A tryptophan on a helix of the target, a DUF2017 domain-containing protein from Verrucomicrobiae, offers its broad indole ring to a 116-residue nanobody. Nonpolar side chains lie nearby, with arginines on one flank and glutamates on the other.

Target sequence: MKARRLDDGGMSVILDQREWRIFSALLAQYASGLDRPPPPSHSSKDPLIEESNTWLREMQATHRQNLVKRAATWLETGSSSSTEDSSQKMLRLSGHDVEWMLQVFNDLRVSHWMLLGCPNEVDLKGEKWTEAQLPSVWSMGLCGMFQSLLLQALNGSGKPGDPSGDELTP

Starting nanobody: QVQLQESGGGLVQPGGSLRLSCAASGDVDSIIVIGWYRQSPGKQRELVATIFWYGRKHHVYSVKGRFTISRENAKNAWYLQMNSLKPEDTGVYYCHAFRDLFEQSWGQGTQVTVSS

Here is the predicted structure of the unmutated complex.
């Protein structure tokens, strides 16, 4: 996969068939409204603090709903399907598309992390995941891969990290 | 649909080597991760090593430096090279494929026995 900044502040992203299937599946998973545990309930005796916490939760929920709509809309109508050949998908992303896609991948990573029970870095790299948990573990890694691609292209590098050697993943 | 078939298991002395093979058929282009798992007698199945389609590898601590996961170029086959085998490496080894973010496939397993 490759990504390159454009002069208009947008980005060109080239994906092979497998990379496109994964990229679109992650966005579709987010667009379907992936379930996440509710935030921990906590209360304050101070009404102003409690009102502020309620307002913050509502803003965050609204922002997440906006991201869900952007992902759904982009998958249905806004995606560019121009390819150089049948084995590759070329995406033309506006600077705005890049911004919300980075937020989607981050929120999707957090959602999977919460479904796994909020593991620390040592446990996440550990070996105790059940068959039912493995999809979430690997989805976190895949989100990170696409975030890295987009971020590196914004900084003038458009290639994923070197896959040589033994690295801890998902 | 993806089908997996393991081979290469057997009986070996401590310090010996084996190479396990996993052949995939069906929609192999949907495979994201190939993994090797093992089940020792009386224990739960545990991860040994994984490889992503783009080549990133991971090996669990107990086999790091002794085992190497790899993919055959231009083929739908993966390998686990097992060197410096120990009796605690004894078990049934399974090939596992994760695909399309929601599907998993398992092979039937191949027996590895390390005994003096």
């Amino acid at each position: 996969m490759k990504a390159r900044r454009l002069d208009d502040g947008g980005m060109s992203v080239i994906l092979d068939q497998r990379e496109w299937r994964i990229f679109s599946a992650l966005l579709a998973q987010y667009a379907s409204g992936l379930d996440r545990p509710p935030p921990p309930s906590h209360s304050s005796k101070d009404p102003l603090i409690e009102e502020s916490n309620t307002w913050l939760r509502e803003m965050q929920a609204t922002h997440r709903q906006n991201l869900v709509k952007r992902a759904a809309t982009w998958l249905e109508t806004g995606s560019s399907s121009s390819t150089e050949d049948s084995s590759q998908k070329m995406l033309r992303l506006s600077g705005h598309d890049v911004e919300w896609m980075l937020q989607v991948f981050n929120d999707l990573r957090v959602s999977h992390w919460m479904l796994l029970g909020c593991p620390n870095e040592v446990d996440l790299k550990g070996e105790k995941w059940t068959e039912a948990q493995l999809p979430s573990v690997w989805s976190m890694g895949l989100c990170g891969m696409f975030q890295s691609l987009l971020l590196q292209a914004l900084n003038g590098s458009g290639k994923p990290g070197d896959p040589s050697g033994d690295e801890l993943t998902p | 649909q993806v089908q997996l078939q393991e081979s290469g298991g057997g009986l070996v002395q401590p310090g010996g080597s084996l190479r396990l093979s996993c052949a995939a058929s069906g929609d192999v282009d949907s495979i994201i991760v190939i993994g090797w798992y093992r089940q020792s007698p009386g224990k739960q199945r545990e991860l040994v090593a994984t490889i992503f389609w783009y080549g990133r590898k991971h090996h669990v601590y107990s086999v790091k430096g002794r085992f190497t996961i790899s993919r055959e170029n231009a083929k739908n086959a993966w390998y686990l090279q097992m060197n410096s085998l120990k009796p605690e490496d004894t078990g049934v080894y399974y090939c596992h494929a994760f695909r399309d973010l929601f599907e998993q496939s398992w092979g039937q397993g191949t027996q590895v026995t390390v005994s003096s």

All structures and changes in binding here come from computation, not laboratory measurement. Numbering runs sequentially along each chain and follows no antibody scheme. The tryptophan is the target's Trp138, initially met by the binder's Val33, Phe52, His96 and Phe98. Substitutions are always in the binder, and each mutant is built on and compared with the template, the best design so far.

## Mutant 1: positions 57 and 98

In p.Lys57His/p.Phe98Leu, the CDR2 lysine being replaced has no steady target contact, while the CDR3 phenylalanine lies against the target's Pro135 and Trp138. The pair yields a looser predicted binder and is set aside.

His57 also stays free, and Leu98 keeps Trp138 but misses Pro135. The binder's Asp29 loses its salt bridge to target Arg18, and its Tyr61 a backbone hydrogen bond to target Glu127. Leucine's smaller surface may contribute, though neither substitution is tested alone.

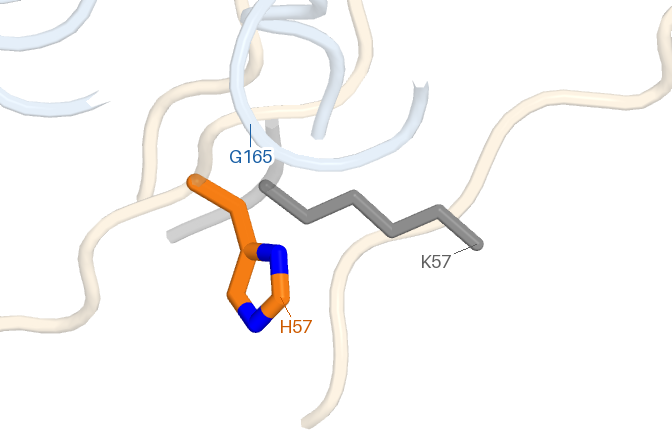
The p.Lys57His substitution near target Gly165, with the old side chain gray, the new one orange and target residues blue. These views use one predicted model apiece and draw its polar contacts as dashes; the text goes by what most predictions agree on, which may be fewer bonds.

## Mutant 2: positions 53 and 56

The substitutions p.Trp53Met/p.Arg56Tyr replace a tryptophan nestled among the target's Arg18, Ile22, Leu142 and Met145, and an arginine without a steady partner. Predicted binding falls sharply, and the template stays.

No reliable binding arrangement emerges. A slim, flexible methionine plausibly cannot cover the patch spanned by the indole, although Tyr56 may share responsibility.

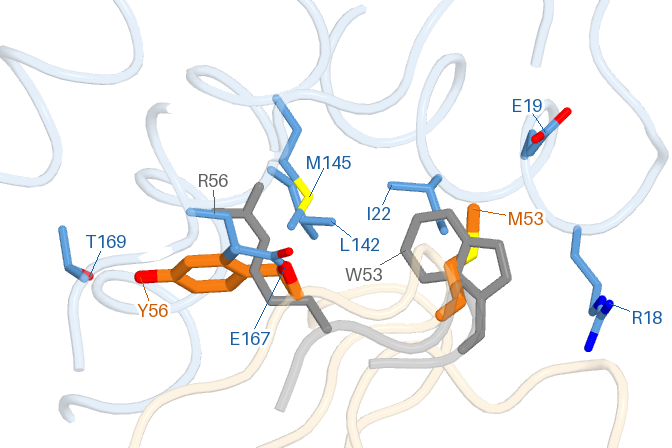
The p.Trp53Met/p.Arg56Tyr substitutions, with target residues including Arg18, Ile22, Leu142 and Met145.

## Mutant 3: positions 27, 29 and 98

Consider p.Asp27Asn/p.Asp29Pro/p.Phe98Asn. The CDR1 aspartates form salt bridges with the target's Arg21 and Arg18 respectively, and Phe98 touches its Pro135 and Trp138. Predicted binding is about unchanged, so the template is retained.

Both salt bridges vanish, but Pro29 preserves a backbone hydrogen bond to Arg18, and Asn98 still meets Trp138. Some neighboring contacts lapse, while the binder's Thr50 gains Trp138 and its His58 gains target Lys125. These gains may offset the losses, and exposed salt bridges often contribute little because water competes for the charges.

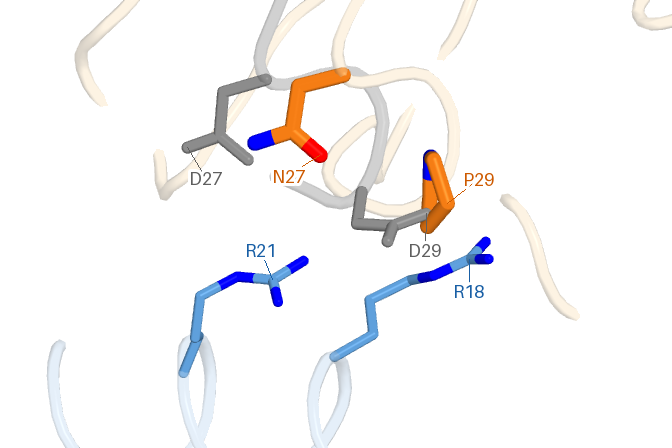
The p.Asp27Asn/p.Asp29Pro substitutions beside target Arg18 and Arg21.

## Mutant 4: positions 33, 59 and 104

The binder is altered by p.Val33Trp/p.His59Lys/p.Gln104Tyr. Val33 touches the target's Trp138, His59 has no lasting contact, and Gln104 hydrogen-bonds to the backbone of target Glu131. The modelled grip loosens greatly, and the mutant is dropped.

The complex cannot be placed with confidence. Crowding is one possibility, since a large indole replaces a small valine directly against Trp138.

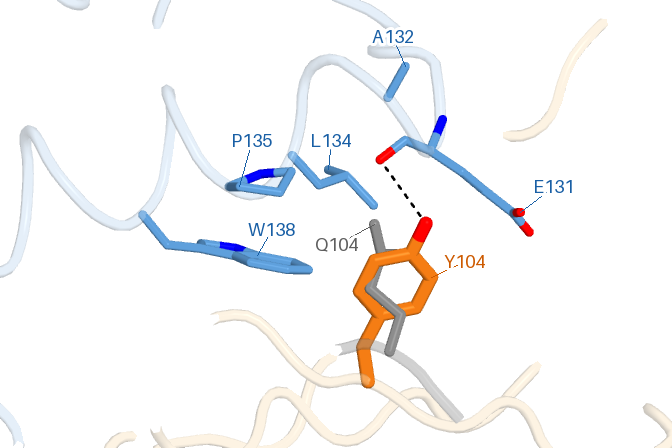
The p.Gln104Tyr substitution, with target residues including Glu131, Leu134, Pro135 and Trp138.

## Mutant 5: positions 56 and 100

With p.Arg56Asn/p.Asp100Thr, the binder gives up an unengaged arginine and an aspartate paired with the target's Arg21. It is expected to bind more strongly, and this mutant becomes the template.

Asn56 remains unengaged, whereas Thr100 rests against target Arg21 and Ile22. The binder's Phe102 takes over from Leu101 on target Ala25 and Leu26. Threonine's methyl group may suit this partly nonpolar surface better than a carboxylate, though an indirect effect of Asn56 is possible.

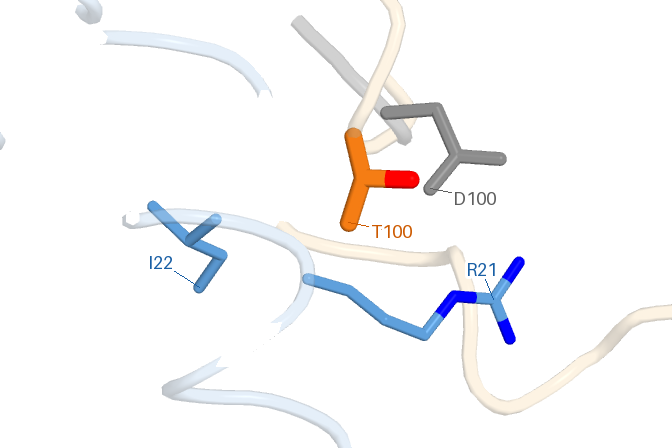
The p.Asp100Thr substitution beside target Arg21 and Ile22.

## Mutant 6: positions 50, 98 and 100

In p.Thr50Ile/p.Phe98Ser/p.Thr100Leu, the original Thr50 only grazes the target's Lys125 and Trp138, Phe98 covers Pro135 and Trp138, and Thr100 meets Arg21 and Ile22. The combination yields a far looser predicted binder and is discarded.

Ile50 contacts Trp138 and Ser98 hydrogen-bonds to it, but position 98 loses Pro135 and Leu100 loses Ile22. The binder's Ile32 and Phe102 also part from target Leu142 and Ala25. The new contacts apparently fail to repay this scattered loss of nonpolar packing.

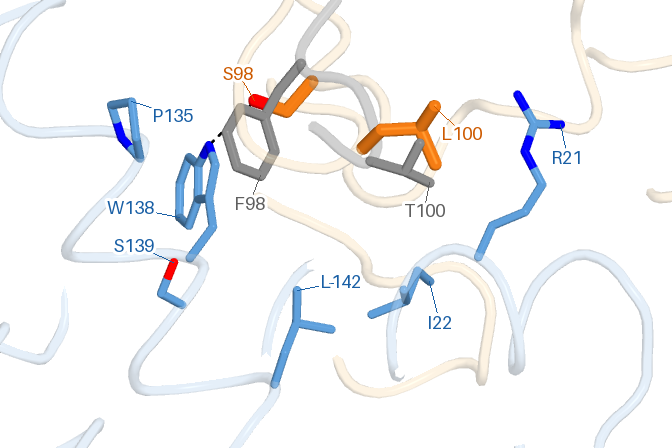
The p.Phe98Ser/p.Thr100Leu substitutions, with target residues including Arg21, Ile22, Pro135 and Trp138.

## Mutant 7: positions 29, 30 and 96

The substitutions p.Asp29Pro/p.Ser30Gln/p.His96Phe replace the salt-bridge partner of target Arg18, a serine that brushes target Arg21, and a histidine without steady contact in this template. Predicted binding goes down, and the template stands.

Pro29 retains the backbone hydrogen bond, Gln30 hydrogen-bonds to Arg21, and Phe96 reaches Trp138. However, the binder shifts, and its Asp27 and Thr100 disengage from Arg21. Since Pro29 was tolerated earlier, the larger residues at 30 and 96 are plausible causes.

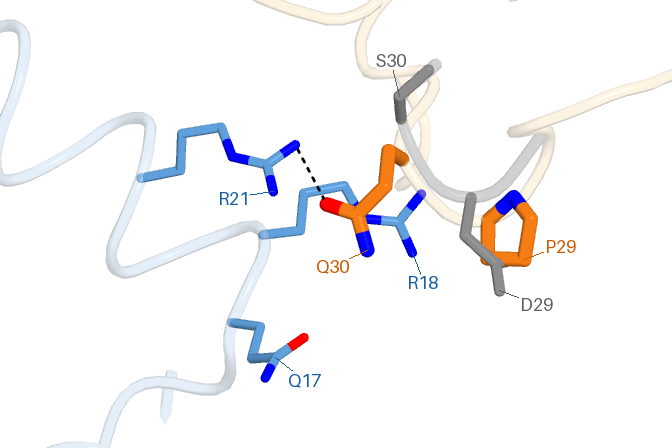
The p.Asp29Pro/p.Ser30Gln substitutions near target Gln17, Arg18 and Arg21, with the old binder laid onto the new pose.

## Mutant 8: positions 29, 33 and 98

Take p.Asp29Tyr/p.Val33Leu/p.Phe98Tyr, which changes the aspartate bound to target Arg18 and two residues touching target Trp138. It badly hurts predicted binding and is not kept.

No dependable model of the complex results. All three side chains grow, and the space around Trp138 may not admit a longer branch or an added hydroxyl, but their effects cannot be separated.

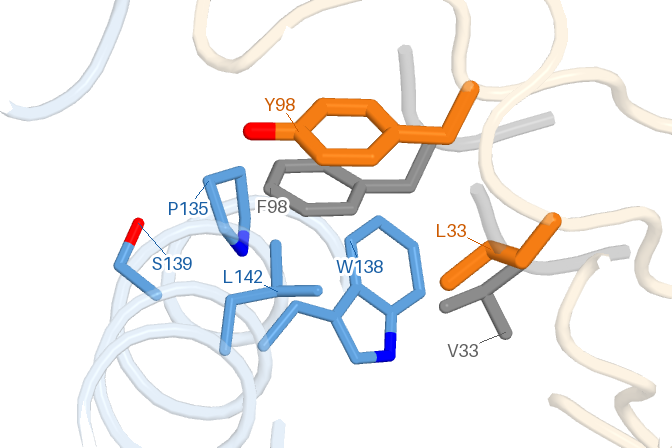
The p.Val33Leu/p.Phe98Tyr substitutions, with target Pro135, Trp138, Ser139 and Leu142.

## Mutant 9: positions 58 and 102

The binder is altered by p.His58Tyr/p.Phe102Leu. His58 lies along the target's Lys125 and Glu127, hydrogen-bonding to the latter, while Phe102 covers its Ala25, Leu26 and Gln29. The predicted grip loosens, and the template is unchanged.

Tyr58 trades the Glu127 bond for backbone-mediated bonds with target Lys125 and Glu167. Leu102 only skims Leu26, Gln29 and Ser139. Poorer seating at either site could explain the result in this background, without making either residue unsuitable in general.

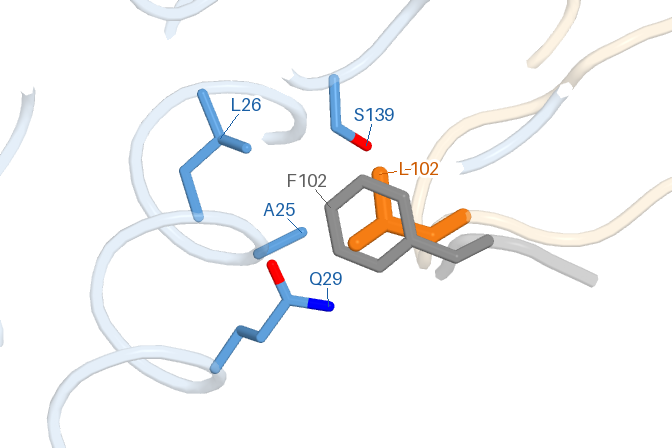
The p.Phe102Leu substitution, with target Ala25, Leu26, Gln29 and Ser139.

## Mutant 10: positions 27, 29 and 32

With p.Asp27Asn/p.Asp29Trp/p.Ile32Tyr, CDR1 gives up its partners for target Arg21 and Arg18, and an isoleucine touching target Ile22 and Leu142. The mutant is expected to bind far less strongly and is rejected.

Its position on the target is uncertain. Both charges were removed without penalty in mutant 3, so the bulk of the new aromatic rings is the likelier difficulty.

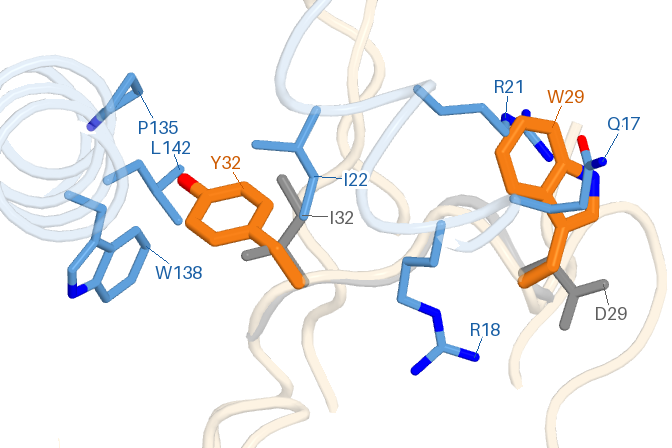
The p.Asp29Trp/p.Ile32Tyr substitutions laid onto the earlier design's pose, with target residues including Arg18, Arg21, Ile22 and Leu142.

## Mutant 11: positions 52, 58 and 104

In p.Phe52Trp/p.His58Tyr/p.Gln104Met, the outgoing phenylalanine touches the target's Trp138, the histidine its Lys125 and Glu127, and the glutamine its Pro135. The set yields a much tighter predicted binder, which becomes the template.

Trp52 keeps Trp138 and extends to target Leu142, Pro163 and Ser164. Tyr58 lies against Lys125, this time preserving the hydrogen bond to Glu127. Met104 spreads over target Glu131, Leu134 and Pro135. Broader nonpolar coverage around Trp138 is a likely explanation, though no substitution can be credited alone.

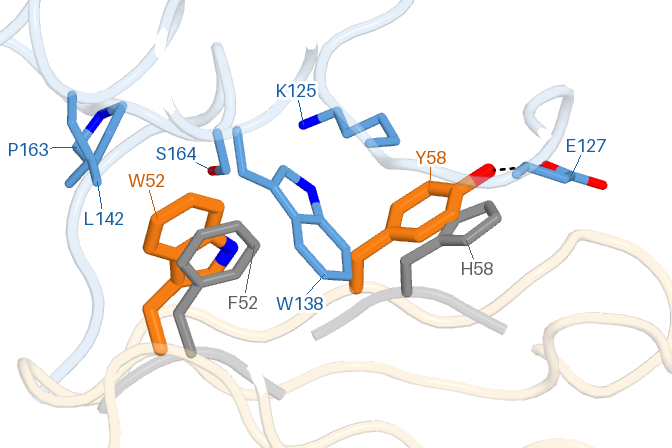
The p.Phe52Trp/p.His58Tyr substitutions, with target residues including Lys125, Glu127, Trp138 and Leu142.

## Mutant 12: positions 54, 101 and 102

The substitutions p.Tyr54Phe/p.Leu101Ser/p.Phe102Leu replace a tyrosine touching the target's Pro163 and hydrogen-bonded to its Asp162, a leucine grazing Ala25, and the ring covering Ala25, Leu26 and Gln29. Predicted binding goes up, and all three are carried forward.

Phe54 meets target Leu168, a fitting partner for a ring without a hydroxyl, and Ser101 makes no steady contact. Unlike in mutant 9, Leu102 settles fully onto Ala25, Leu26 and Gln29, perhaps helped by its smaller neighbor. The binder's Arg45 regains a salt bridge to target Glu131, while Asp29 loses its own to Arg18.

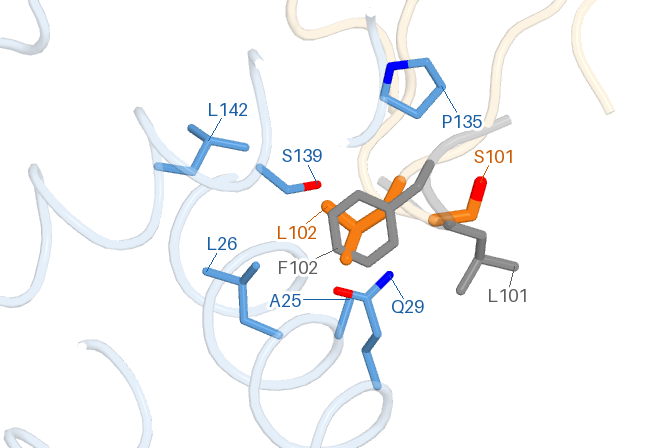
The p.Leu101Ser/p.Phe102Leu substitutions, with target residues including Ala25, Leu26 and Gln29.

## Mutant 13: positions 27, 29 and 98

Consider p.Asp27Glu/p.Asp29Tyr/p.Phe98Leu. Asp27 pairs with the target's Arg21, Asp29 makes a backbone hydrogen bond to Arg18, and Phe98 now spans Pro135, Trp138 and Leu142. Predicted binding suffers greatly, so the template stays.

Glu27 keeps the charge but loses the salt bridge, and Tyr29 keeps the backbone bond while leaning on Arg21. Leu98 retains only Trp138. Reduced coverage of that helix may matter, as may the added bulk in CDR1.

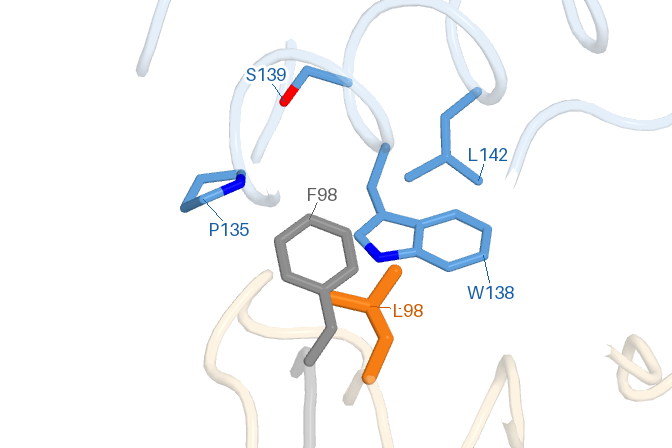
The p.Phe98Leu substitution, with target Pro135, Trp138, Ser139 and Leu142.

## Mutant 14: positions 27, 29 and 102

The binder is altered by p.Asp27Tyr/p.Asp29Arg/p.Leu102Ile, at the residues facing target Arg21 and Arg18 and the leucine on target Ala25, Leu26 and Gln29. Its modelled grip weakens drastically, and the mutant is dropped.

No trustworthy arrangement is found. Arg29 would bring positive charge toward the target's arginines, making repulsion plausible, although tyrosine's bulk or isoleucine's different branching could contribute.

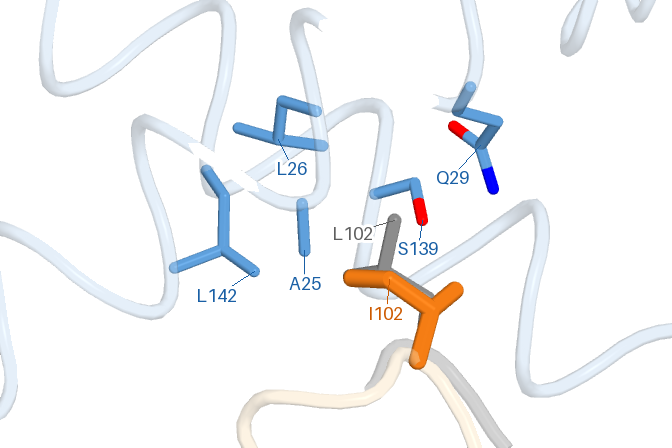
The p.Leu102Ile substitution, with target residues including Ala25, Leu26 and Gln29.

## Mutant 15: positions 58 and 98

With p.Tyr58Asn/p.Phe98Ile, the binder gives up one ring engaging target Lys125 and Glu127 and another spanning target Pro135, Trp138 and Leu142. It is expected to bind much less strongly and is not adopted.

Asn58 has no steady contact, Ile98 keeps only Trp138, and the binder's Leu47 leaves target Gly126 and Glu127. The shorter side chains probably lack the reach to hold both regions.

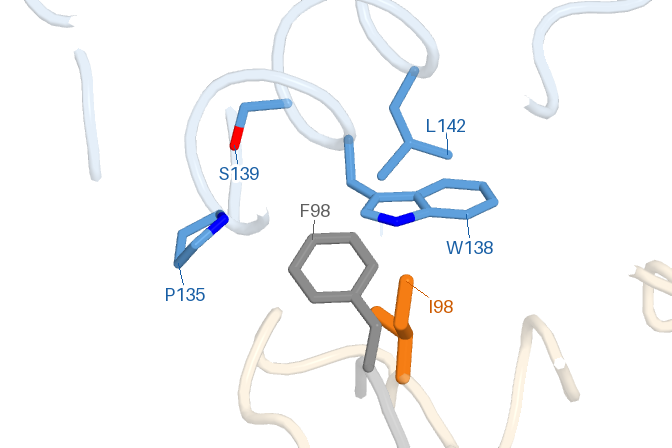
The p.Phe98Ile substitution, with target Pro135, Trp138, Ser139 and Leu142.

## What the site favors

The best design is mutant 12, which carries p.Phe52Trp/p.Tyr54Phe/p.Arg56Asn/p.His58Tyr/p.Asp100Thr/p.Leu101Ser/p.Phe102Leu/p.Gln104Met. Its interface is modelled with confidence, and its predicted binding far exceeds that of the starting nanobody.

Final sequence: QVQLQESGGGLVQPGGSLRLSCAASGDVDSIIVIGWYRQSPGKQRELVATIWWFGNKYHVYSVKGRFTISRENAKNAWYLQMNSLKPEDTGVYYCHAFRTSLEMSWGQGTQVTVSS

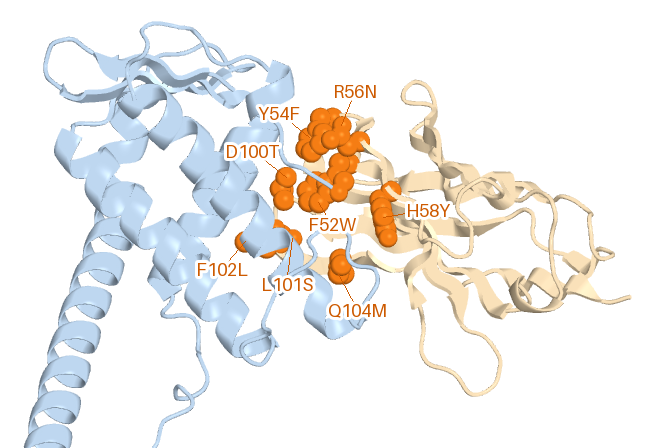
The final complex, with the target pale blue, the binder pale orange and side chains that differ from the start as orange spheres.

The predictions favor a largely nonpolar collar around target Trp138, built from the binder's Val33, Trp52, Phe98 and Met104. Phenylalanine is the safest choice at 98, although asparagine was tolerated in one combination. The binder's Trp53 and Ile32 cover the adjoining patch around target Ile22, and its Phe54 meets target Leu168. Compact Thr100 suits target Arg21 and Ile22, while leucine or phenylalanine at 102, depending on context, covers Ala25, Leu26 and Gln29.

At the polar edges, the predictions favor a ring at binder position 58 that can hydrogen-bond to target Glu127, and small residues at 27 and 29, where charge appears dispensable. They disfavor combinations that add bulk at 29, 32 or 33, shrink Trp53, or bring positive charge toward the target's arginines. Because every mutant combines substitutions, these preferences remain inferences about residues acting together.